Designing a minibinder against a bacterial HipA N-terminal subdomain 1 domain-containing protein

Target sequence: MTRAKVYFKNTLAGHLTKEDKQFSFTYNTDYLEQQNAVPISLTLPLSSEPIISKKLHPFFAHLIPEGWLFDLNAQSLKIDAKDEFAMLLATGKECVGAVSVMPDDEETA

Starting binder sequence: SLKEDAVALYFEAKREYFEKGKLFEDVYQEVRQRLTDILDKYEGELNEERRRRIFRHFMLIVRHLQ

In silico complex, binder last:
């Protein structure tokens, strides 16, 4: 199980989790309770329920390097060429736009 | 193509640093400039968003050579 923090405009919006072959994105309660809360993407509607998918959700998939650049990043950073989640964590901190994805290094248990 | 030029640049940078022993900062700055030139050459295939993403992701792996 691997977990990432997802920021929107420098505010922690939620968490993206990979467990086995499933991905889950969940907004934080504090984020949902903001007076002017907006979804980080129209494809990730505001909800207290996890958004679950077998593949990395398209919104997050668009944050990683495109094809040939993905391959170069995977080789250089020694990331499995099939591991989009690891790539997202390695490259997502400096994403262009309003969203950043960072590793969640804090042990919860 | 953009891909061919960028891939060639990356492997040249690796050779300059690891095989020829150039100072990392020198390699980094040269790559930064040459990548800018490549992106300018192919600007017709890019919008500003894609250009910035390519630049950031490319320079990230160059930084990791160190």
């Amino acid at each position: 199980m691997t977990r990432a923090k997802v920021y929107f405009k420098n505010t922690l919006a939620g968490h993206l989790t990979k467990e086995d072959k499933q991905f889950s994105f969940t907004y934080n309660t504090d984020y949902l309770e903001q007076q002017n809360a907006v979804p980080i993407s129209l494809t990730l509607p505001l909800s207290s329920e996890p958004i679950i998918s077998k593949k990395l959700h398209p919104f997050f998939a668009h944050l990683i390097p495109e094809g040939w650049l993905f391959d170069l990043n995977a080789q250089s950073l020694k990331i499995d060429a099939k591991d989009e989640f690891a790539m997202l964590l390695a490259t997502g901190k400096e994403c262009v736009g309003a969203v950043s994805v960072m590793p969640d290094d804090e042990e919860t248990a | 193509s953009l891909k061919e030029d960028a891939v060639a640049l990356y492997f040249e940078a690796k050779r300059e640093y690891f095989e020829k022993g150039k100072l990392f900062e020198d390699v980094y700055q040269e790559v930064r400039q040459r990548l800018t030139d490549i992106l300018d050459k192919y600007e017709g295939e890019l919008n500003e968003e894609r250009r910035r993403r390519i630049f950031r992701h490319f320079m990230l792996i160059v930084r990791h050579l160190q």

All structures and outcomes below come from a computational model, so they are plausible predictions that no experiment has checked.

1. L60A is disfavored by the calculation. In the starting design, L60 on the binder's third helix rests against target T91. With alanine there, the model cannot place the binder with confidence, so we have no new contacts to interpret. The starting design remains the current lead.

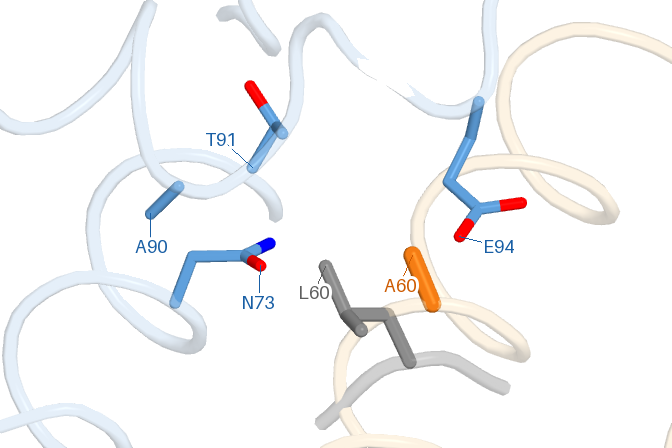
L60A near target T91 and E94, with the old side chain in gray, the new one in orange and target residues in blue. These views use one predicted model apiece and draw its polar contacts as dashes; the discussion ignores those that don't recur across predictions.

2. I61W has essentially no predicted effect. I61 lies against L72, N73 and S76 on a target helix. Tryptophan keeps L72 and N73 and hydrogen-bonds to S76, but binder Y10 loses its own bond to that serine, and binder I54 and L60 leave target W68 and T91. Gains and losses may cancel, and isoleucine stays.

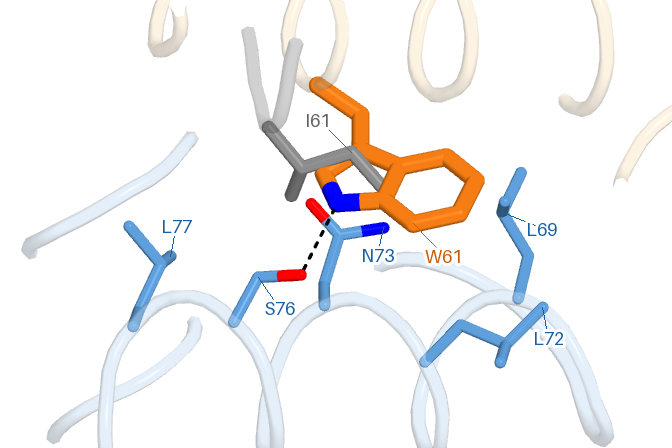
I61W beside target L72, N73 and S76.

3. I61L is strongly favored by the calculation. Leucine keeps the isoleucine's partners and also reaches target L77. Elsewhere, binder R53 gains a salt bridge to target E66, while binder L60 slips off T91. Leucine has the same volume as isoleucine but branches farther from the backbone, which probably fits this largely nonpolar patch better. This design becomes the current lead.

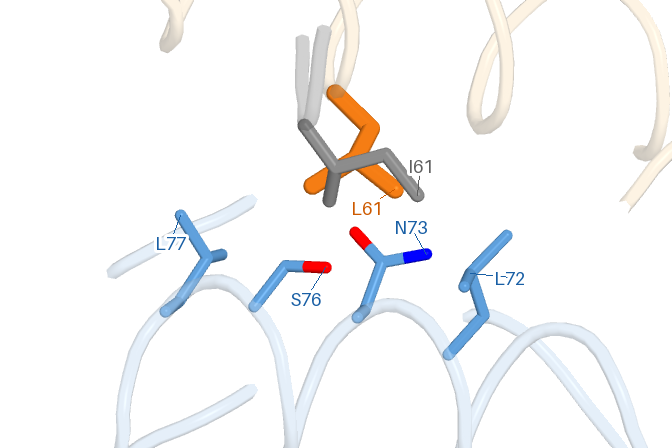
I61L among target L72, N73, S76 and L77.

4. For L2A/K3Q/H57R, the predicted effect is negative. On the binder's first helix, A2 gives up a marginal contact with target W68, while Q3 lies against that ring as lysine did. R57 keeps the histidine's hydrogen bond to the target L63 backbone and adds one to T91, but retains only P65 of the nonpolar contacts, losing I64 and L69. That trade could be the cost, although the mutations cannot be judged separately. None is kept.

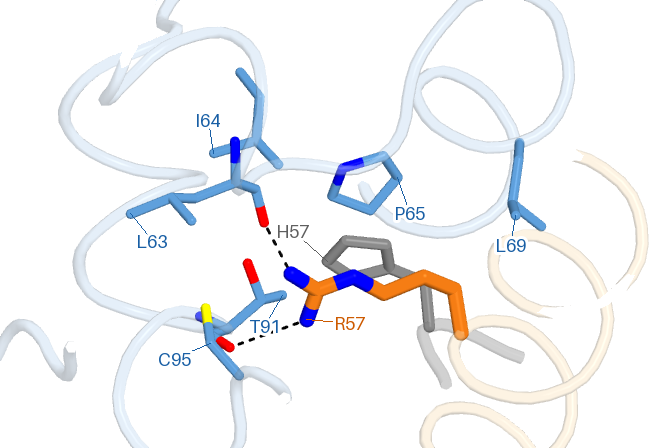
H57R with target L63, I64, P65, L69 and T91.

5. K3M/Y10M is predicted to be very damaging and is dropped. M3 still covers target W68. Y10, however, lay against target L72 and S76 and hydrogen-bonded to the serine, whereas M10 makes no lasting contact. Binder L61 also loses S76, and binder R53 its salt bridge. New contacts, including a salt bridge from binder R63 to target E94, do not compensate. Loss of the tyrosine is the likelier cause, but it is not tested alone.

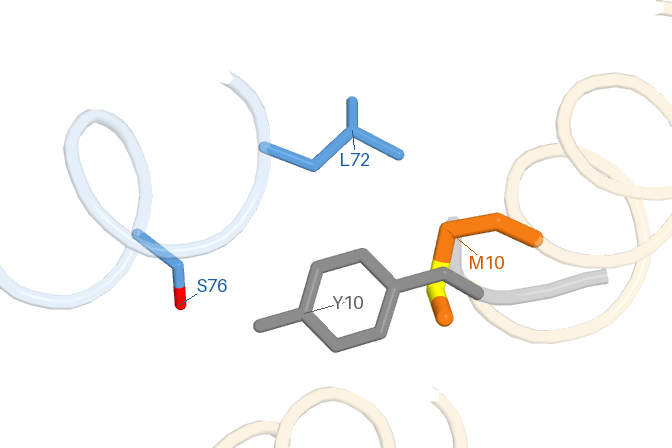
Y10M opposite target L72 and S76.

6. The calculation strongly disfavors E49K/L61F. Binder position 49 only grazes target H62 with either charge. F61 keeps target L72, N73 and S76 but misses L77, while binder Y10 loses its L72 contact and its bond to S76, and the R53 salt bridge goes too. I suspect the ring fits less well than leucine and disturbs Y10, though E49K may contribute. The current lead stands.

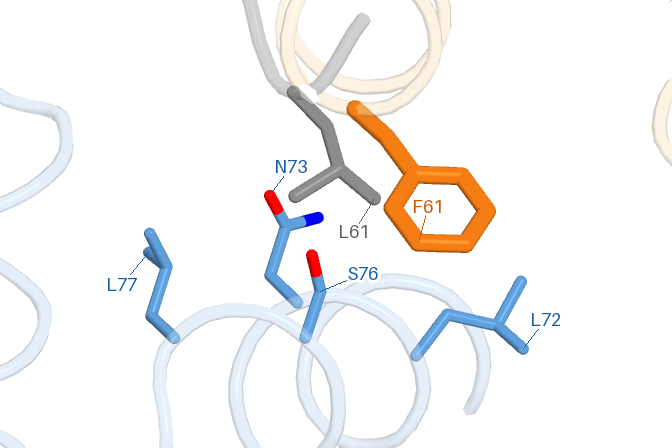
L61F against target L72, N73, S76 and L77.

7. R53E is predicted to be tolerated, with no real gain. R53 lies along target H62 and E66, hydrogen-bonding to the backbone of the former and forming a salt bridge with the latter. Glutamate gives all this up and merely brushes target L69. The contacts do not explain why a charge reversal costs so little. Arginine stays.

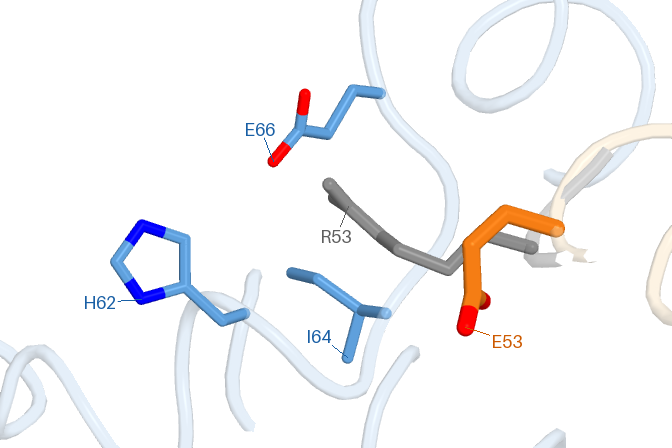
R53E near target H62, I64 and E66.

8. With L61Q, the predicted effect is strongly negative. Leucine's contacts with target L72, N73, S76 and L77 give way to a complex too uncertain to read. A polar amide is presumably a poor partner for the target's leucines, and L61 is retained.

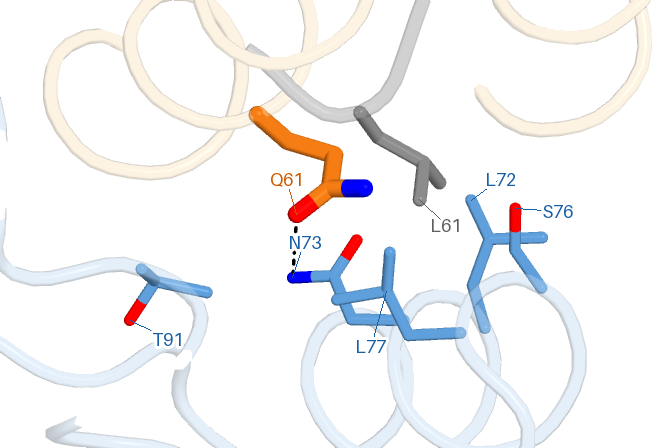
L61Q facing target L72, N73, S76 and L77.

9. R53K is predicted to be advantageous. Lysine preserves the salt bridge to target E66 and the hydrogen bond to the H62 backbone, and trades the packing against H62 for a bond to the I64 backbone. Its compact ammonium group may fit among these carbonyls better than a broad guanidinium. This is now the current lead.

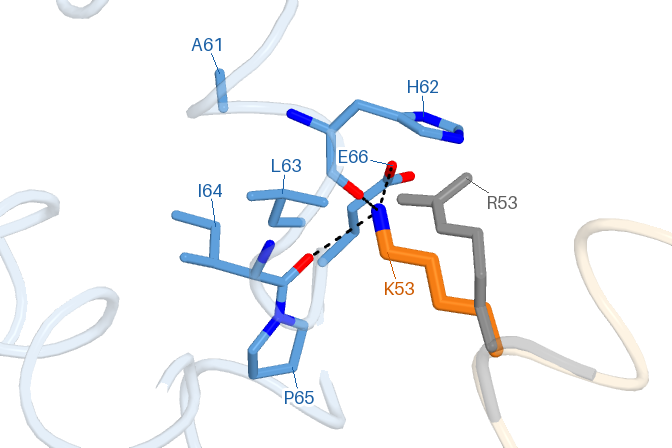
R53K beside target H62, I64 and E66.

10. H57Y is strongly disfavored by the calculation. Tyrosine keeps the bond to the target L63 backbone and the contacts with I64, P65 and L69, and even adds T91. The contacts therefore do not account for the outcome, though the larger ring may be awkward so close to the target backbone. Histidine stays.

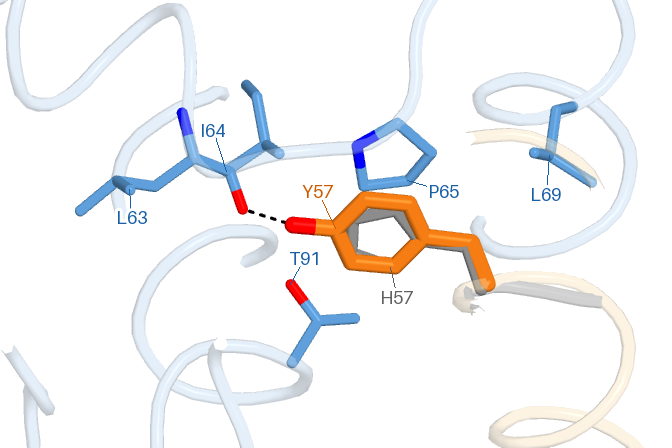
H57Y among target L63, I64, P65, L69 and T91.

11. E49D is neutral in the calculation. In the current lead, E49 hydrogen-bonds to target H62, while the shorter aspartate has no lasting contact. That bond seems to be worth little, and the mutation is not adopted.

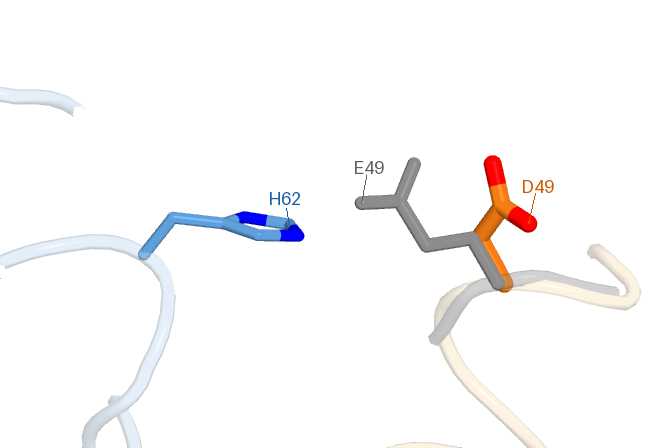
E49D near target H62.

12. R56Y leaves the prediction about where it was. Arginine touches only target V96, whereas tyrosine spreads over E94, C95 and V96 and bonds to the T91 and E94 backbones. Meanwhile binder Y10 lets go of target S76, and binder K53 loses its bond to I64. These losses may offset the richer local contacts, and R56 stays.

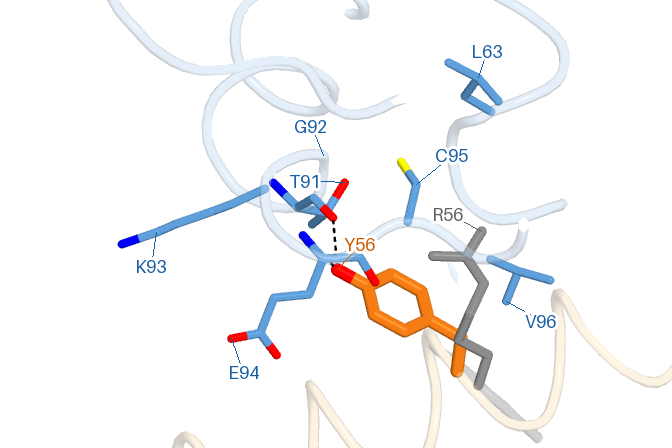
R56Y along target T91, E94, C95 and V96.

13. The predicted effect of K3R/A6I/F11V is strongly negative. R3 and I6 both still meet target W68, but V11 no longer reaches target L72 as phenylalanine did. On the third helix, binder I54 and F58 lose target W68 and L69, and K53 packs less against E66. Added bulk at position 6 could be propping the binder away, or the missing ring could matter, and this design cannot tell us which. It is discarded.

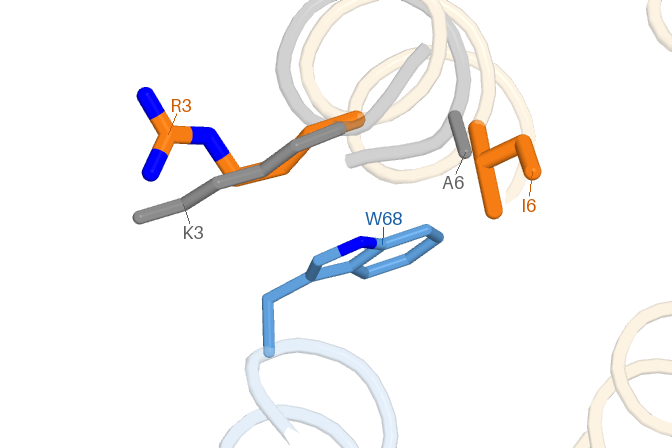
A6I and K3R around target W68.

14. K53L is predicted to be damaging. Leucine can form neither the lysine's backbone hydrogen bonds nor its salt bridge to target E66, and only skims H62. Binder Y10 and L61 also lose target S76. Since glutamate did about as well as arginine here, I read this as losing lysine's particular fit more than as a strict need for positive charge. K53 is retained.

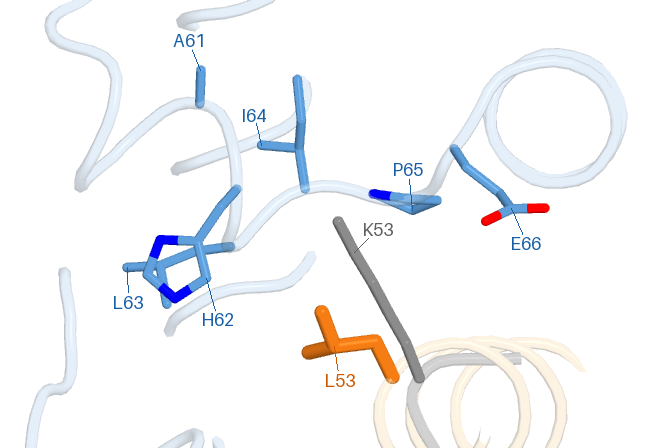
K53L near target H62, I64 and E66.

15. Q33R/E49Y/R56I is favored by the calculation. Position 33, on the binder's second helix, makes no lasting target contact before or after. Y49 bonds to the target H62 backbone, where glutamate bonded to that residue, and now leans on V96. I56 keeps V96 and adds E94, and binder K53 also reaches V96. Better burial of this valine may outweigh the loss of binder Y10's contacts with S76 and F11's with L72, though no one mutation can take the credit. All are carried into the current lead.

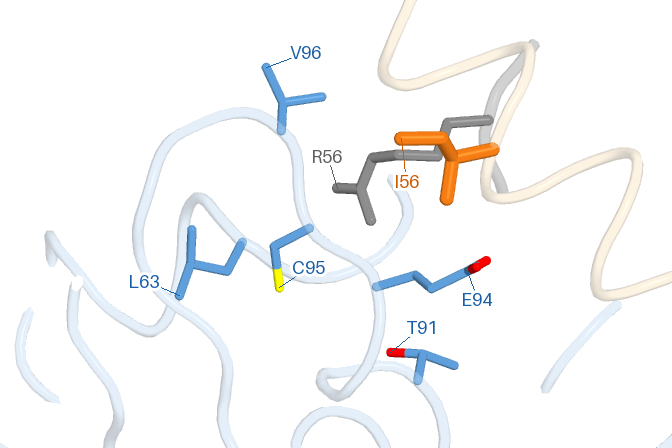
R56I against target E94 and V96.

16. For H57Q/L60A, the predicted effect is positive. In the current lead, H57 touches target I64 and P65 without a hydrogen bond. Glutamine keeps P65, gives up I64 and restores the bond to the L63 backbone. A60 meets target E94, where leucine met T91. Binder Y10 and F11 regain S76 and L72, while binder V7 and I54 lose W68 and L69. L60A was disfavored alone in the starting design, so either its effect depends on its neighbors or H57Q outweighs it. Both mutations are kept.

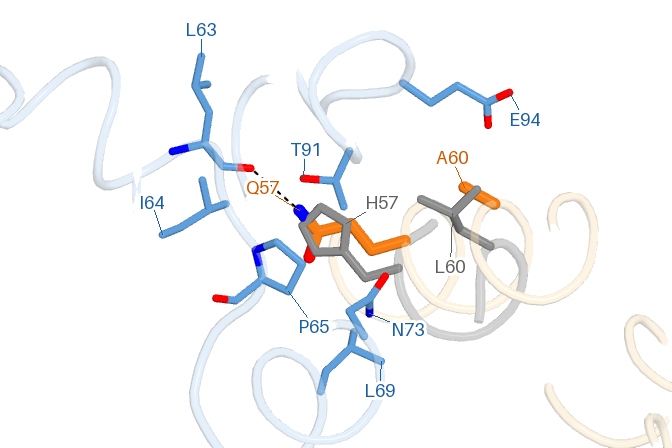
H57Q and L60A near target L63, P65, T91 and E94.

This last design is the best overall, predicted to be far better than the start and modelled with a confident interface. It carries Q33R/E49Y/R53K/R56I/H57Q/L60A/I61L.

Final binder sequence: SLKEDAVALYFEAKREYFEKGKLFEDVYQEVRRRLTDILDKYEGELNEYRRRKIFIQFMALVRHLQ

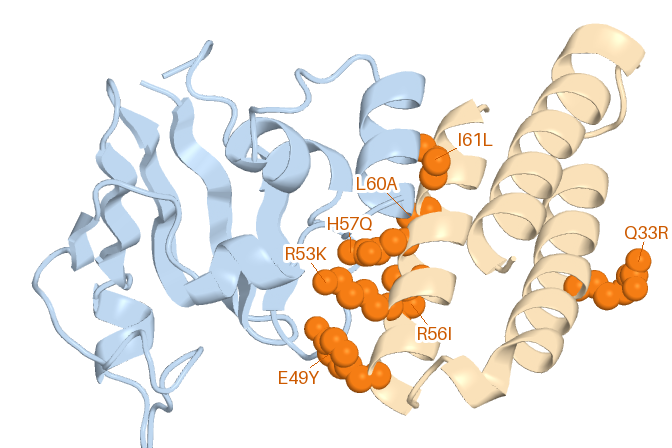
The final complex, with the target in pale blue, the binder in pale orange and side chains that differ from the start as orange spheres.

For this target, the predictions favor nonpolar cover over the helical face bearing W68, L69, L72 and L77. The clearest preference is leucine at binder position 61, where isoleucine and tryptophan do less well, glutamine does much worse, and phenylalanine is suspect. Binder K3, A6, I54 and F58 surround W68, and Y10 and F11 cover L72. Designs that replace either of those rings fare badly, though always alongside other mutations, and Y10's hydrogen bond to S76 appears dispensable.

Along the target's H62 to E66 stretch, the predictions favor hydrogen-bond donors that suit the backbone. Lysine is best at binder position 53, where it joins R50 in pairing with E66, and leucine there is best avoided. At position 57, glutamine belongs to the best design, tyrosine is strongly disfavored and arginine is doubtful. Around target E94 and V96, the favored combination has tyrosine at 49, isoleucine at 56 and alanine at 60, though each is supported only together with other mutations. Throughout, extra contacts from a larger side chain are no guarantee of better predicted binding.